# Fitting a nanobody to the helical face of an integrase

An arginine sits at the heart of this site on a Pseudomonadaceae integrase, with lysines and more arginines on one side and leucines and glutamates on the other. The binder is a nanobody. All the structures and binding outcomes here are computed, and none has been measured.

The target, possibly one domain of the full protein: MLTRELNHKIHLYKSRGGKTSRKRAARRMLEFVEWCNCDAHQTGKKHVHKFFEAKEFAPSTARDYWYAIKMLWELMDRVGEPPKPERMKAYD

The starting nanobody: DVQLQASGGGSVQAGGSLRLSCVASQNISSFHFMGWYRQVPGSQRERVALIDDDDTEYAGSVEGRFTISRDNAKNSIYLQMNNLKPEDSAVYYCRAFLTRYYWGQGTQVTVSS

Structure prediction before any mutation:
Amino acid sequence: MLTRELNHKIHLYKSRGGKTSRKRAARRMLEFVEWCNCDAHQTGKKHVHKFFEAKEFAPSTARDYWYAIKMLWELMDRVGEPPKPERMKAYD
Amino acid sequence: DVQLQASGGGSVQAGGSLRLSCVASQNISSFHFMGWYRQVPGSQRERVALIDDDDTEYAGSVEGRFTISRDNAKNSIYLQMNNLKPEDSAVYYCRAFLTRYYWGQGTQVTVSS
Repeated sequence: MLTRELNHKIHLYKSRGGKTSRKRAARRMLEFVEWCNCDAHQTGKKHVHKFFEAKEFAPSTARDYWYAIKMLWELMDRVGEPPKPERMKAYD
Repeated sequence: DVQLQASGGGSVQAGGSLRLSCVASQNISSFHFMGWYRQVPGSQRERVALIDDDDTEYAGSVEGRFTISRDNAKNSIYLQMNNLKPEDSAVYYCRAFLTRYYWGQGTQVTVSS
């Protein structure tokens, strides 16, 4: 679930540059928040670990979701990055 | 709360076409995205198509045959399904995200060989 403020920030993020990549990143942010089944501000490192464990993404897909979660955390004014999944490291 | 009303399902011979409609209870321009999902009994719902403004995305199994579109004036999205195959038989659901996601009720699509 999104607060009104975070929802507005995500809409602004999607509108900057008019890029398909930003729309798809925003969709992945929202899929992560939905999977966590809580307010977005309550998501943490444990949610990120469990999400990637449950999803078993291919390495390139895992990178896309990790980037989306990183952007979500930046929109929430968080310091630091979400933990990187093992599958993403194999791709790099 | 958002209400989603899906319609347009039915029975058709393989190679045929159907058009699904989903009407939202409020202005769809405020949504992050909308889409179509389908479910065969005993399986999870799978994503078929998504639309976010002018950006569309399709499952590989339907690309080139299905087209998602929207009409903001009618608060609706559509799924044009061409060259239907028996494996397209499923209950089709419309889904939308505002600040959380909402599901419409399903509409049955049955494709006979």

Numbering runs sequentially along each chain and follows no antibody scheme. The central arginine is target R27. At the start, the binder's acidic CDR2 faces it along with target K14, K23 and R24. CDR1 lies against target H11 and L30, while CDR3 spans target L2 to E34. Each step edits the parent, meaning the best binder so far, and is compared with it.

## Step 1: T99->L

T99->L, in CDR3, is predicted to be advantageous and gives a new parent. Leucine keeps threonine's main-chain hydrogen bond to target L2 and its contact with N7, and also reaches R4. The larger nonpolar side chain probably covers the start of this helix better, although contacts also shift elsewhere.

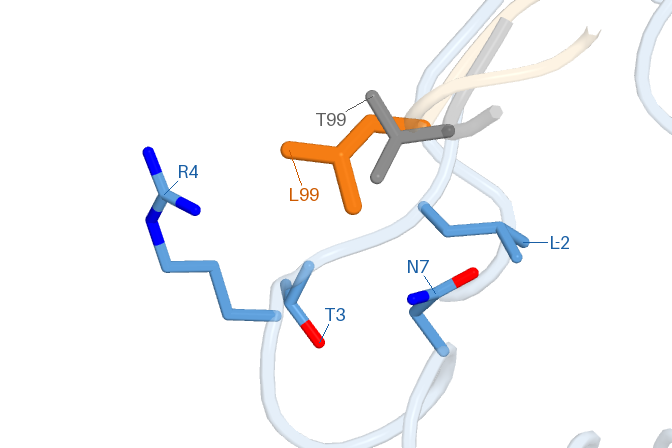
T99->L, with the old side chain in gray, the new one in orange and target L2, T3, R4 and N7 in blue. The close-ups each come from a single predicted structure, whose polar contacts are dashed; the description keeps to bonds found in a majority of the models.

## Step 2: F97->Y and Y101->W

Together, the CDR3 edits F97->Y and Y101->W are predicted to be damaging, so the parent stays. Either ring at 97 rests on target L2 and L30. Tryptophan still touches target L30 and E34 but lacks Y101's backbone hydrogen bond to E34, and binder L99 leaves target R4. The added bulk may displace the loop.

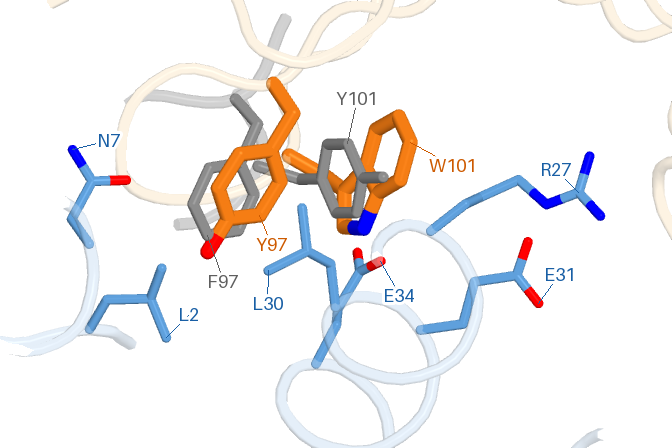
F97->Y and Y101->W near target L2, L30 and E34.

## Step 3: D55->N and E57->T

D55->N with E57->T in CDR2 is predicted to be damaging and is dropped. Asparagine stays against target K23 without aspartate's salt bridge, while threonine gives up glutamate's bridge to target R27 and finds no lasting partner. Removing negative charge opposite such a basic surface is the likely cost.

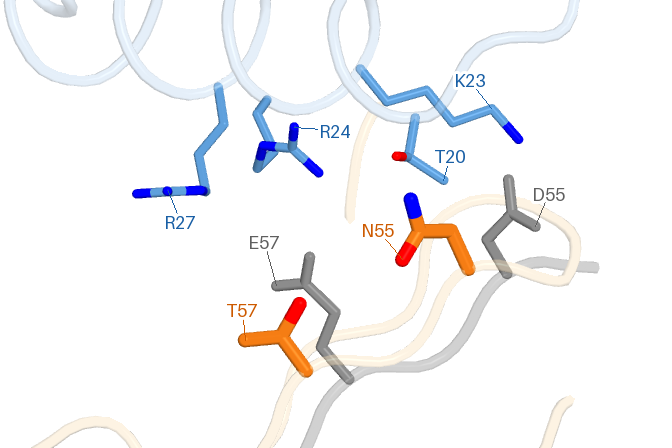
D55->N and E57->T facing target T20, K23, R24 and R27.

## Step 4: F33->Y and L99->D

Pairing F33->Y in CDR1 with L99->D is predicted to be damaging, and neither is kept. Tyrosine retains phenylalanine's contacts with target R27 and L30 but loses K14 and A26. Aspartate holds the main-chain bond to target L2 while letting go of R4 and N7. Either loss of packing could be responsible.

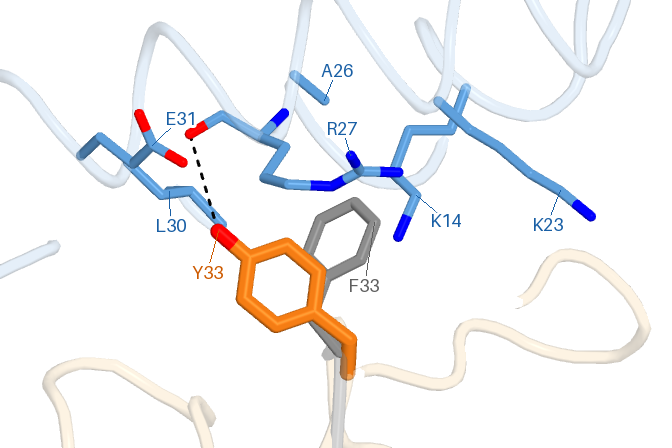
F33->Y among target K14, A26, R27 and L30.

## Step 5: R95->Y and F97->Y

The CDR3 pair R95->Y and F97->Y is predicted to be advantageous, and both join L99 in the parent. Position 95 loses its salt bridge to target E31 and has no steady partner. Y97 keeps the ring on target L2 and L30, and now also touches and hydrogen-bonds to E34. That bond was absent in step 2, so replacing the arginine may free E34 for the hydroxyl, but neither edit is tested alone.

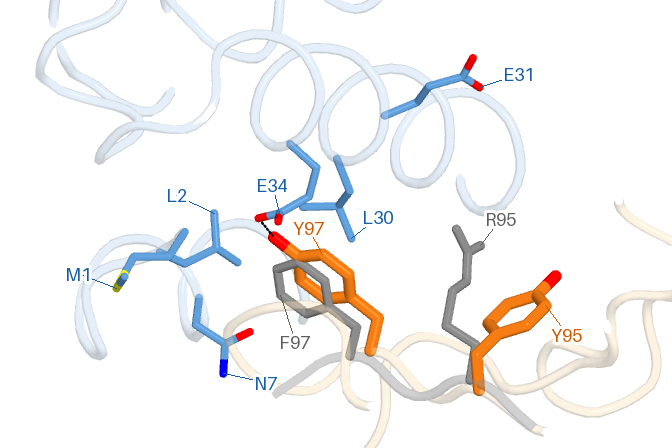
R95->Y and F97->Y with target L2, L30, E31 and E34.

## Step 6: L99->T

The reversion L99->T is predicted to be damaging, so leucine remains. Threonine preserves the main-chain bond and lies against target L2 and N7, but no longer reaches R4. Nothing else changes at the interface, which supports the inference that leucine's reach matters.

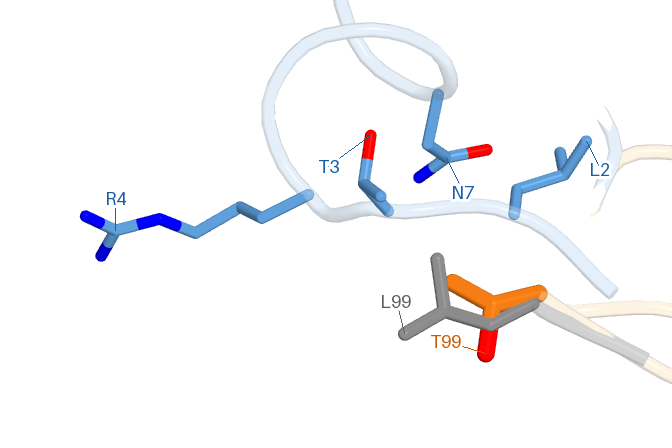
L99->T beside target L2, T3, R4 and N7.

## Step 7: D54->W and E57->Q

In CDR2, D54->W plus E57->Q is predicted to be damaging and is set aside. Tryptophan leans on target K23 and R24 in place of aspartate's salt bridge to K23. Glutamine offers a hydrogen bond to target R27, where glutamate paired with R24 and R27. Binder D52 also loses its bridge to target K14. Neutral contacts seem a poor exchange for charge pairing here.

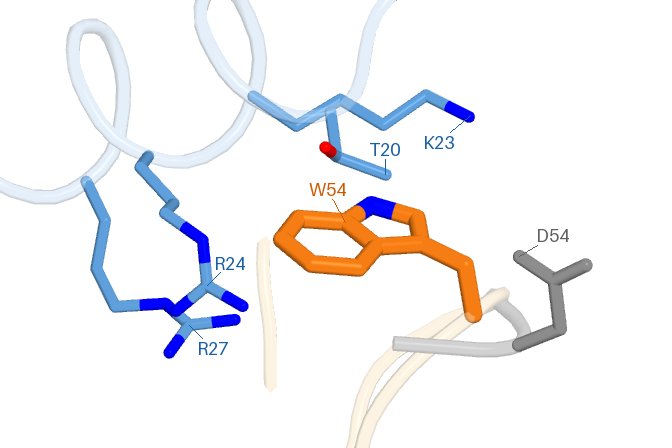
D54->W with target T20, K23, R24 and R27.

## Step 8: S30->Y and R100->F

S30->Y in CDR1 and R100->F in CDR3 are jointly predicted to be damaging, leaving the parent unchanged. Serine's backbone hydrogen bond to target H11 gives way to a glancing contact, while phenylalanine rests on target M1 as arginine did. Binder D52 and D55 lose their bridges to target R27, so the cost may be partly indirect.

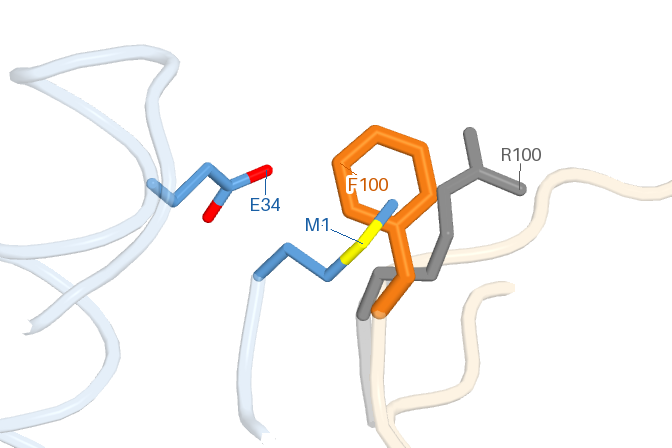
R100->F with target M1 and E34.

## Step 9: H32->N

On its own, H32->N in CDR1 is predicted to be damaging, and histidine stays. It hydrogen-bonds to target N7, H11 and K14 and fits against I10, H11 and L30. Asparagine retains only the N7 bond, the backbone bond to K14 and the L30 contact. The ring apparently combines polar groups and packing surface in a way the smaller amide cannot.

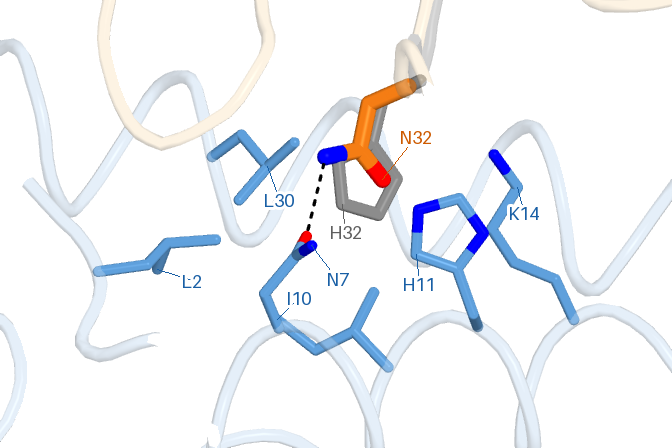
H32->N among target N7, I10, H11, K14 and L30.

## Step 10: F33->W and Y101->K

Combining F33->W with Y101->K is predicted to be damaging, and both are discarded. Tryptophan adds target L30 to the existing R27 contact. Lysine touches target E34 as tyrosine did, without forming a salt bridge. Binder D52 loses its bridge to target R27, but the contacts at the edited positions do not explain the result.

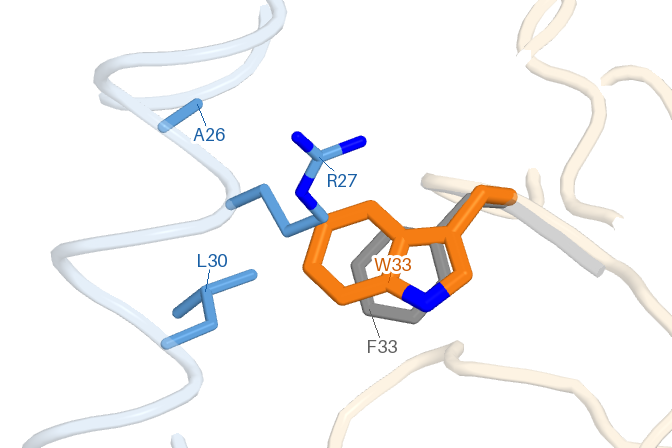
F33->W beside target A26, R27 and L30.

## Step 11: L99->N and Y101->F

L99->N with Y101->F is predicted to be damaging, so the parent stands. Asparagine keeps the main-chain bond to target L2 but loses leucine's packing against R4 and N7. Phenylalanine still meets target E34, although binder Y97 comes away from that glutamate. Losses at both ends of the CDR3 patch may contribute.

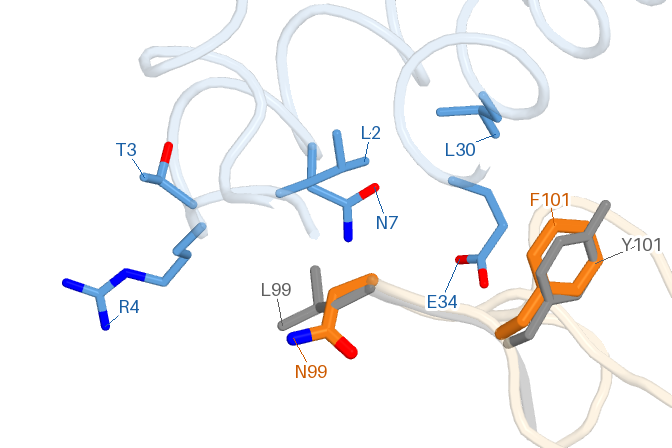
L99->N and Y101->F with target L2, R4, N7 and E34.

## Step 12: L98->G

The CDR3 edit L98->G is predicted to be damaging and is not adopted here. Leucine and glycine both only graze target L2 and N7, so local contacts offer no explanation. Glycine may change how the loop settles: farther off, binder D52 and E57 lose bridges to target R27 and R24, respectively, while other contacts form.

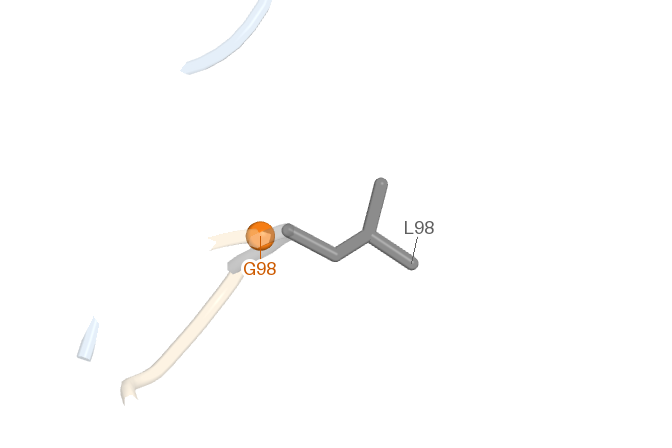
L98->G, with no target residue near enough to be drawn.

## Step 13: F31->G and Y101->F

F31->G in CDR1, together with Y101->F, is predicted to be severely damaging and is dropped. Position 31 hardly meets target H11 before or after, and 101 stays on target E34. As in step 11, which shares Y101->F, binder Y97 loses E34. The contacts do not account for so large a penalty; perhaps F31 supports the shape of CDR1.

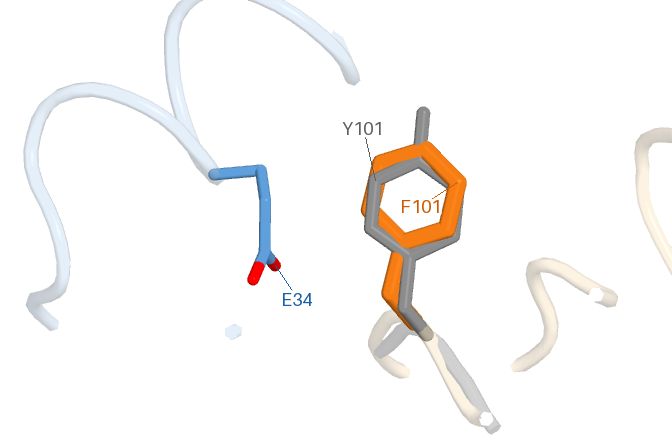
Y101->F next to target E34.

## Step 14: Y97->I and L99->D

Within CDR3, Y97->I plus L99->D is predicted to be strongly damaging, and the parent is retained. Isoleucine touches only target L30, giving up tyrosine's contact with L2 and hydrogen bond to E34. Aspartate again loses target R4 and N7. CDR2 salt bridges break as well, suggesting that the disturbance spreads across the interface.

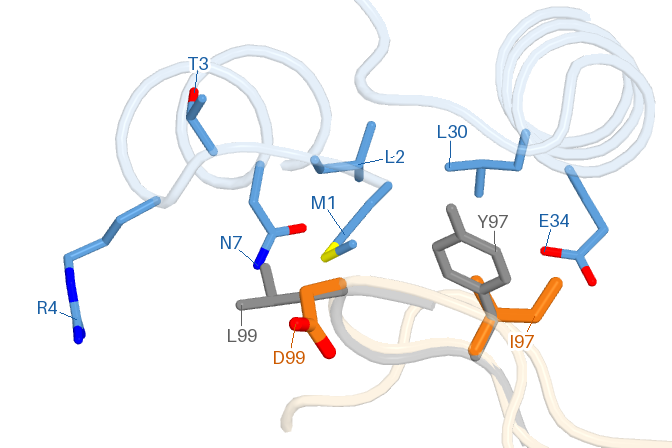
Y97->I and L99->D with target L2, R4, N7, L30 and E34.

## Step 15: L50->Q

L50->Q, in CDR2, is predicted to be damaging, so leucine is kept. It lies against target R27, which glutamine scarcely reaches, and no other contact changes. Arginine has a hydrocarbon stem as well as a charged tip, and a nonpolar neighbor probably suits that stem better.

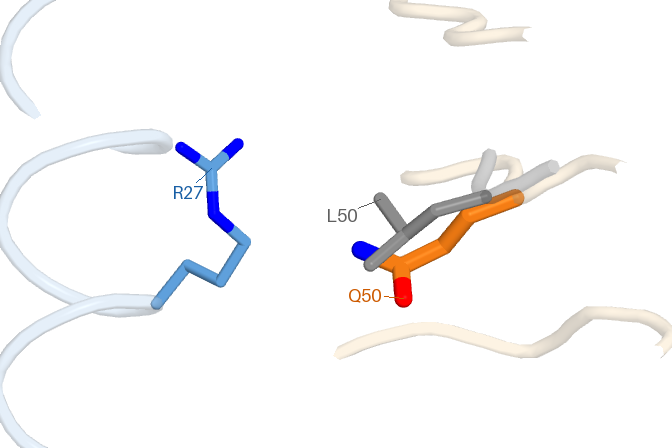
L50->Q beside target R27.

## Step 16: D55->E and L99->D

The pair D55->E and L99->D is predicted to be severely damaging and goes no further. Glutamate stays on target T20 and adds a hydrogen bond there, but loses aspartate's bridges to R24 and R27. Position 99 once more sheds target R4 and N7. The edits cannot be separated, though keeping the charge at 55 evidently does not guarantee keeping its partners.

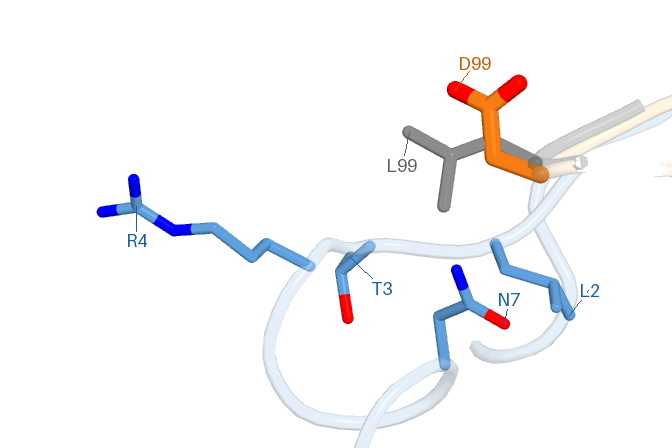
L99->D near target L2, T3, R4 and N7.

## Step 17: D55->E and Y97->I

D55->E combined with Y97->I is predicted to be highly damaging, and neither is carried forward. This time glutamate rests on target K23, leaving T20, R24 and R27. Isoleucine again keeps target L30 without L2 or E34. Weakening the charged and nonpolar patches together plausibly explains the size of the drop.

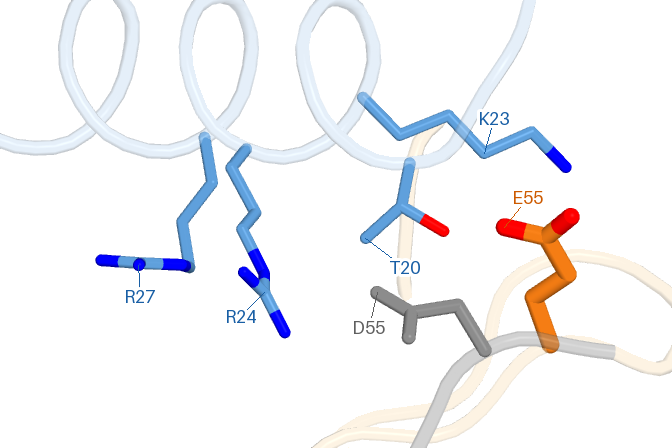
D55->E with target T20, K23, R24 and R27.

## Step 18: L98->G and Y101->D

Together, L98->G and Y101->D are predicted to be advantageous, and both enter the parent. Glycine remains at the fringe of target L2 and N7. Aspartate takes over tyrosine's contact with target E34, bringing like charges close, so local chemistry does not explain the gain.

Elsewhere, binder E57 switches from target R24 to R28, and binder T56 gains a backbone hydrogen bond to R24. Since L98->G alone was damaging in the same parent, D101 appears to help when glycine is present. Whether it would help alone is untested.

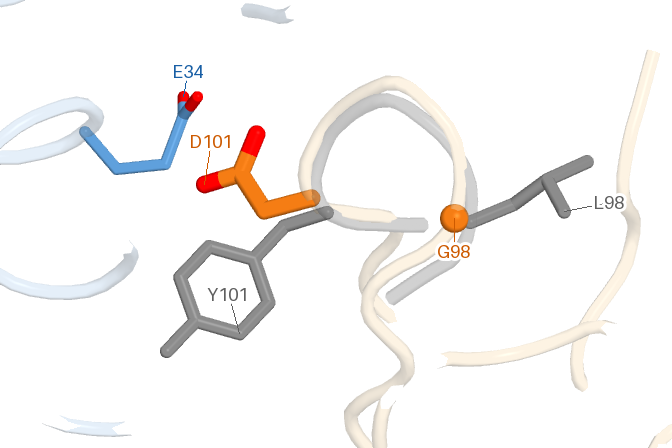
L98->G and Y101->D with target E34.

## Step 19: F31->M and Y97->V

F31->M with Y97->V is predicted to be severely damaging, and the parent holds. Methionine, like phenylalanine, only brushes target H11. Valine keeps target L30 but loses L2 and E34, including the hydrogen bond. This echoes isoleucine and suggests that short branched side chains cannot span the patch, though the edit at 31 may contribute.

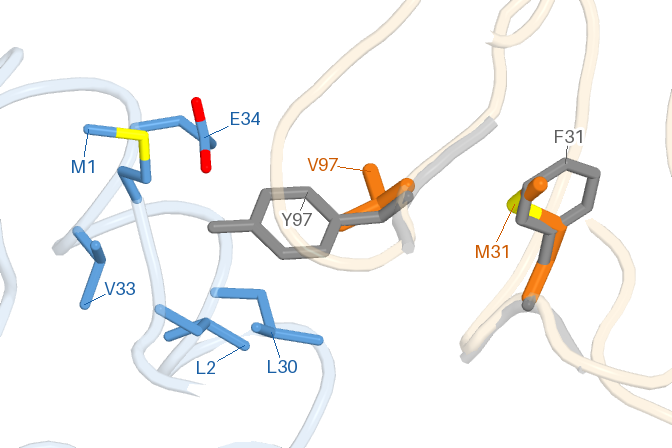
F31->M and Y97->V with target L2, L30, V33 and E34.

## The design with R95->Y, F97->Y, L98->G, T99->L and Y101->D

The best design overall comes from step 18. It is predicted to be far better than the start, and its interface is modelled with confidence.

Its sequence: DVQLQASGGGSVQAGGSLRLSCVASQNISSFHFMGWYRQVPGSQRERVALIDDDDTEYAGSVEGRFTISRDNAKNSIYLQMNNLKPEDSAVYYCYAYGLRDYWGQGTQVTVSS

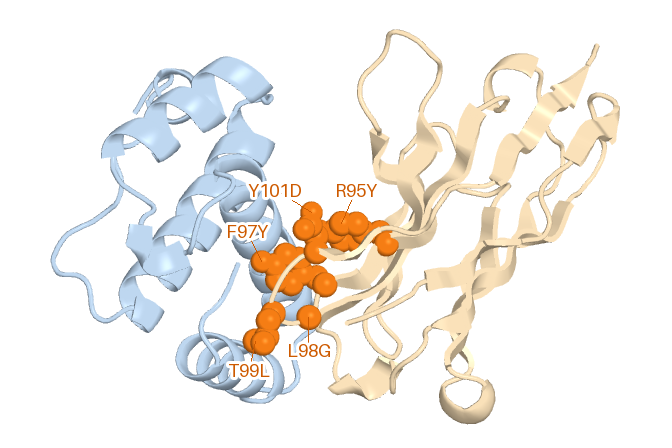
The whole final complex, with the target pale blue, the binder pale orange and side chains that differ from the start as orange spheres.

## What this target wants

The predictions favor an acidic CDR2, with binder D52, D53, D54, D55 and E57 facing target K14, K23, R24, R27 and R28. Beside those charges, they favor leucine at binder position 50 against target R27, which binder F33 also covers. In CDR1, histidine at 32 supplies both packing and hydrogen bonds along the helix from target N7 to K14.

In CDR3, they favor leucine at 99, reaching target R4 and N7 while its main chain bonds to L2, and tyrosine at 97, linking target L2 and L30 to E34. The evidence for 97 comes entirely from paired edits, so Y95 with Y97, like G98 with D101, is best treated as a unit.

The predictions argue against neutralizing the CDR2 acids, lengthening D55, placing polar residues at 50 or 99, shrinking H32, or putting a short branched side chain at 97. Designs that enlarge F33 or replace F31 also fare worse, though always alongside another edit. Even a binder position that hardly meets the target should not be assumed free to change.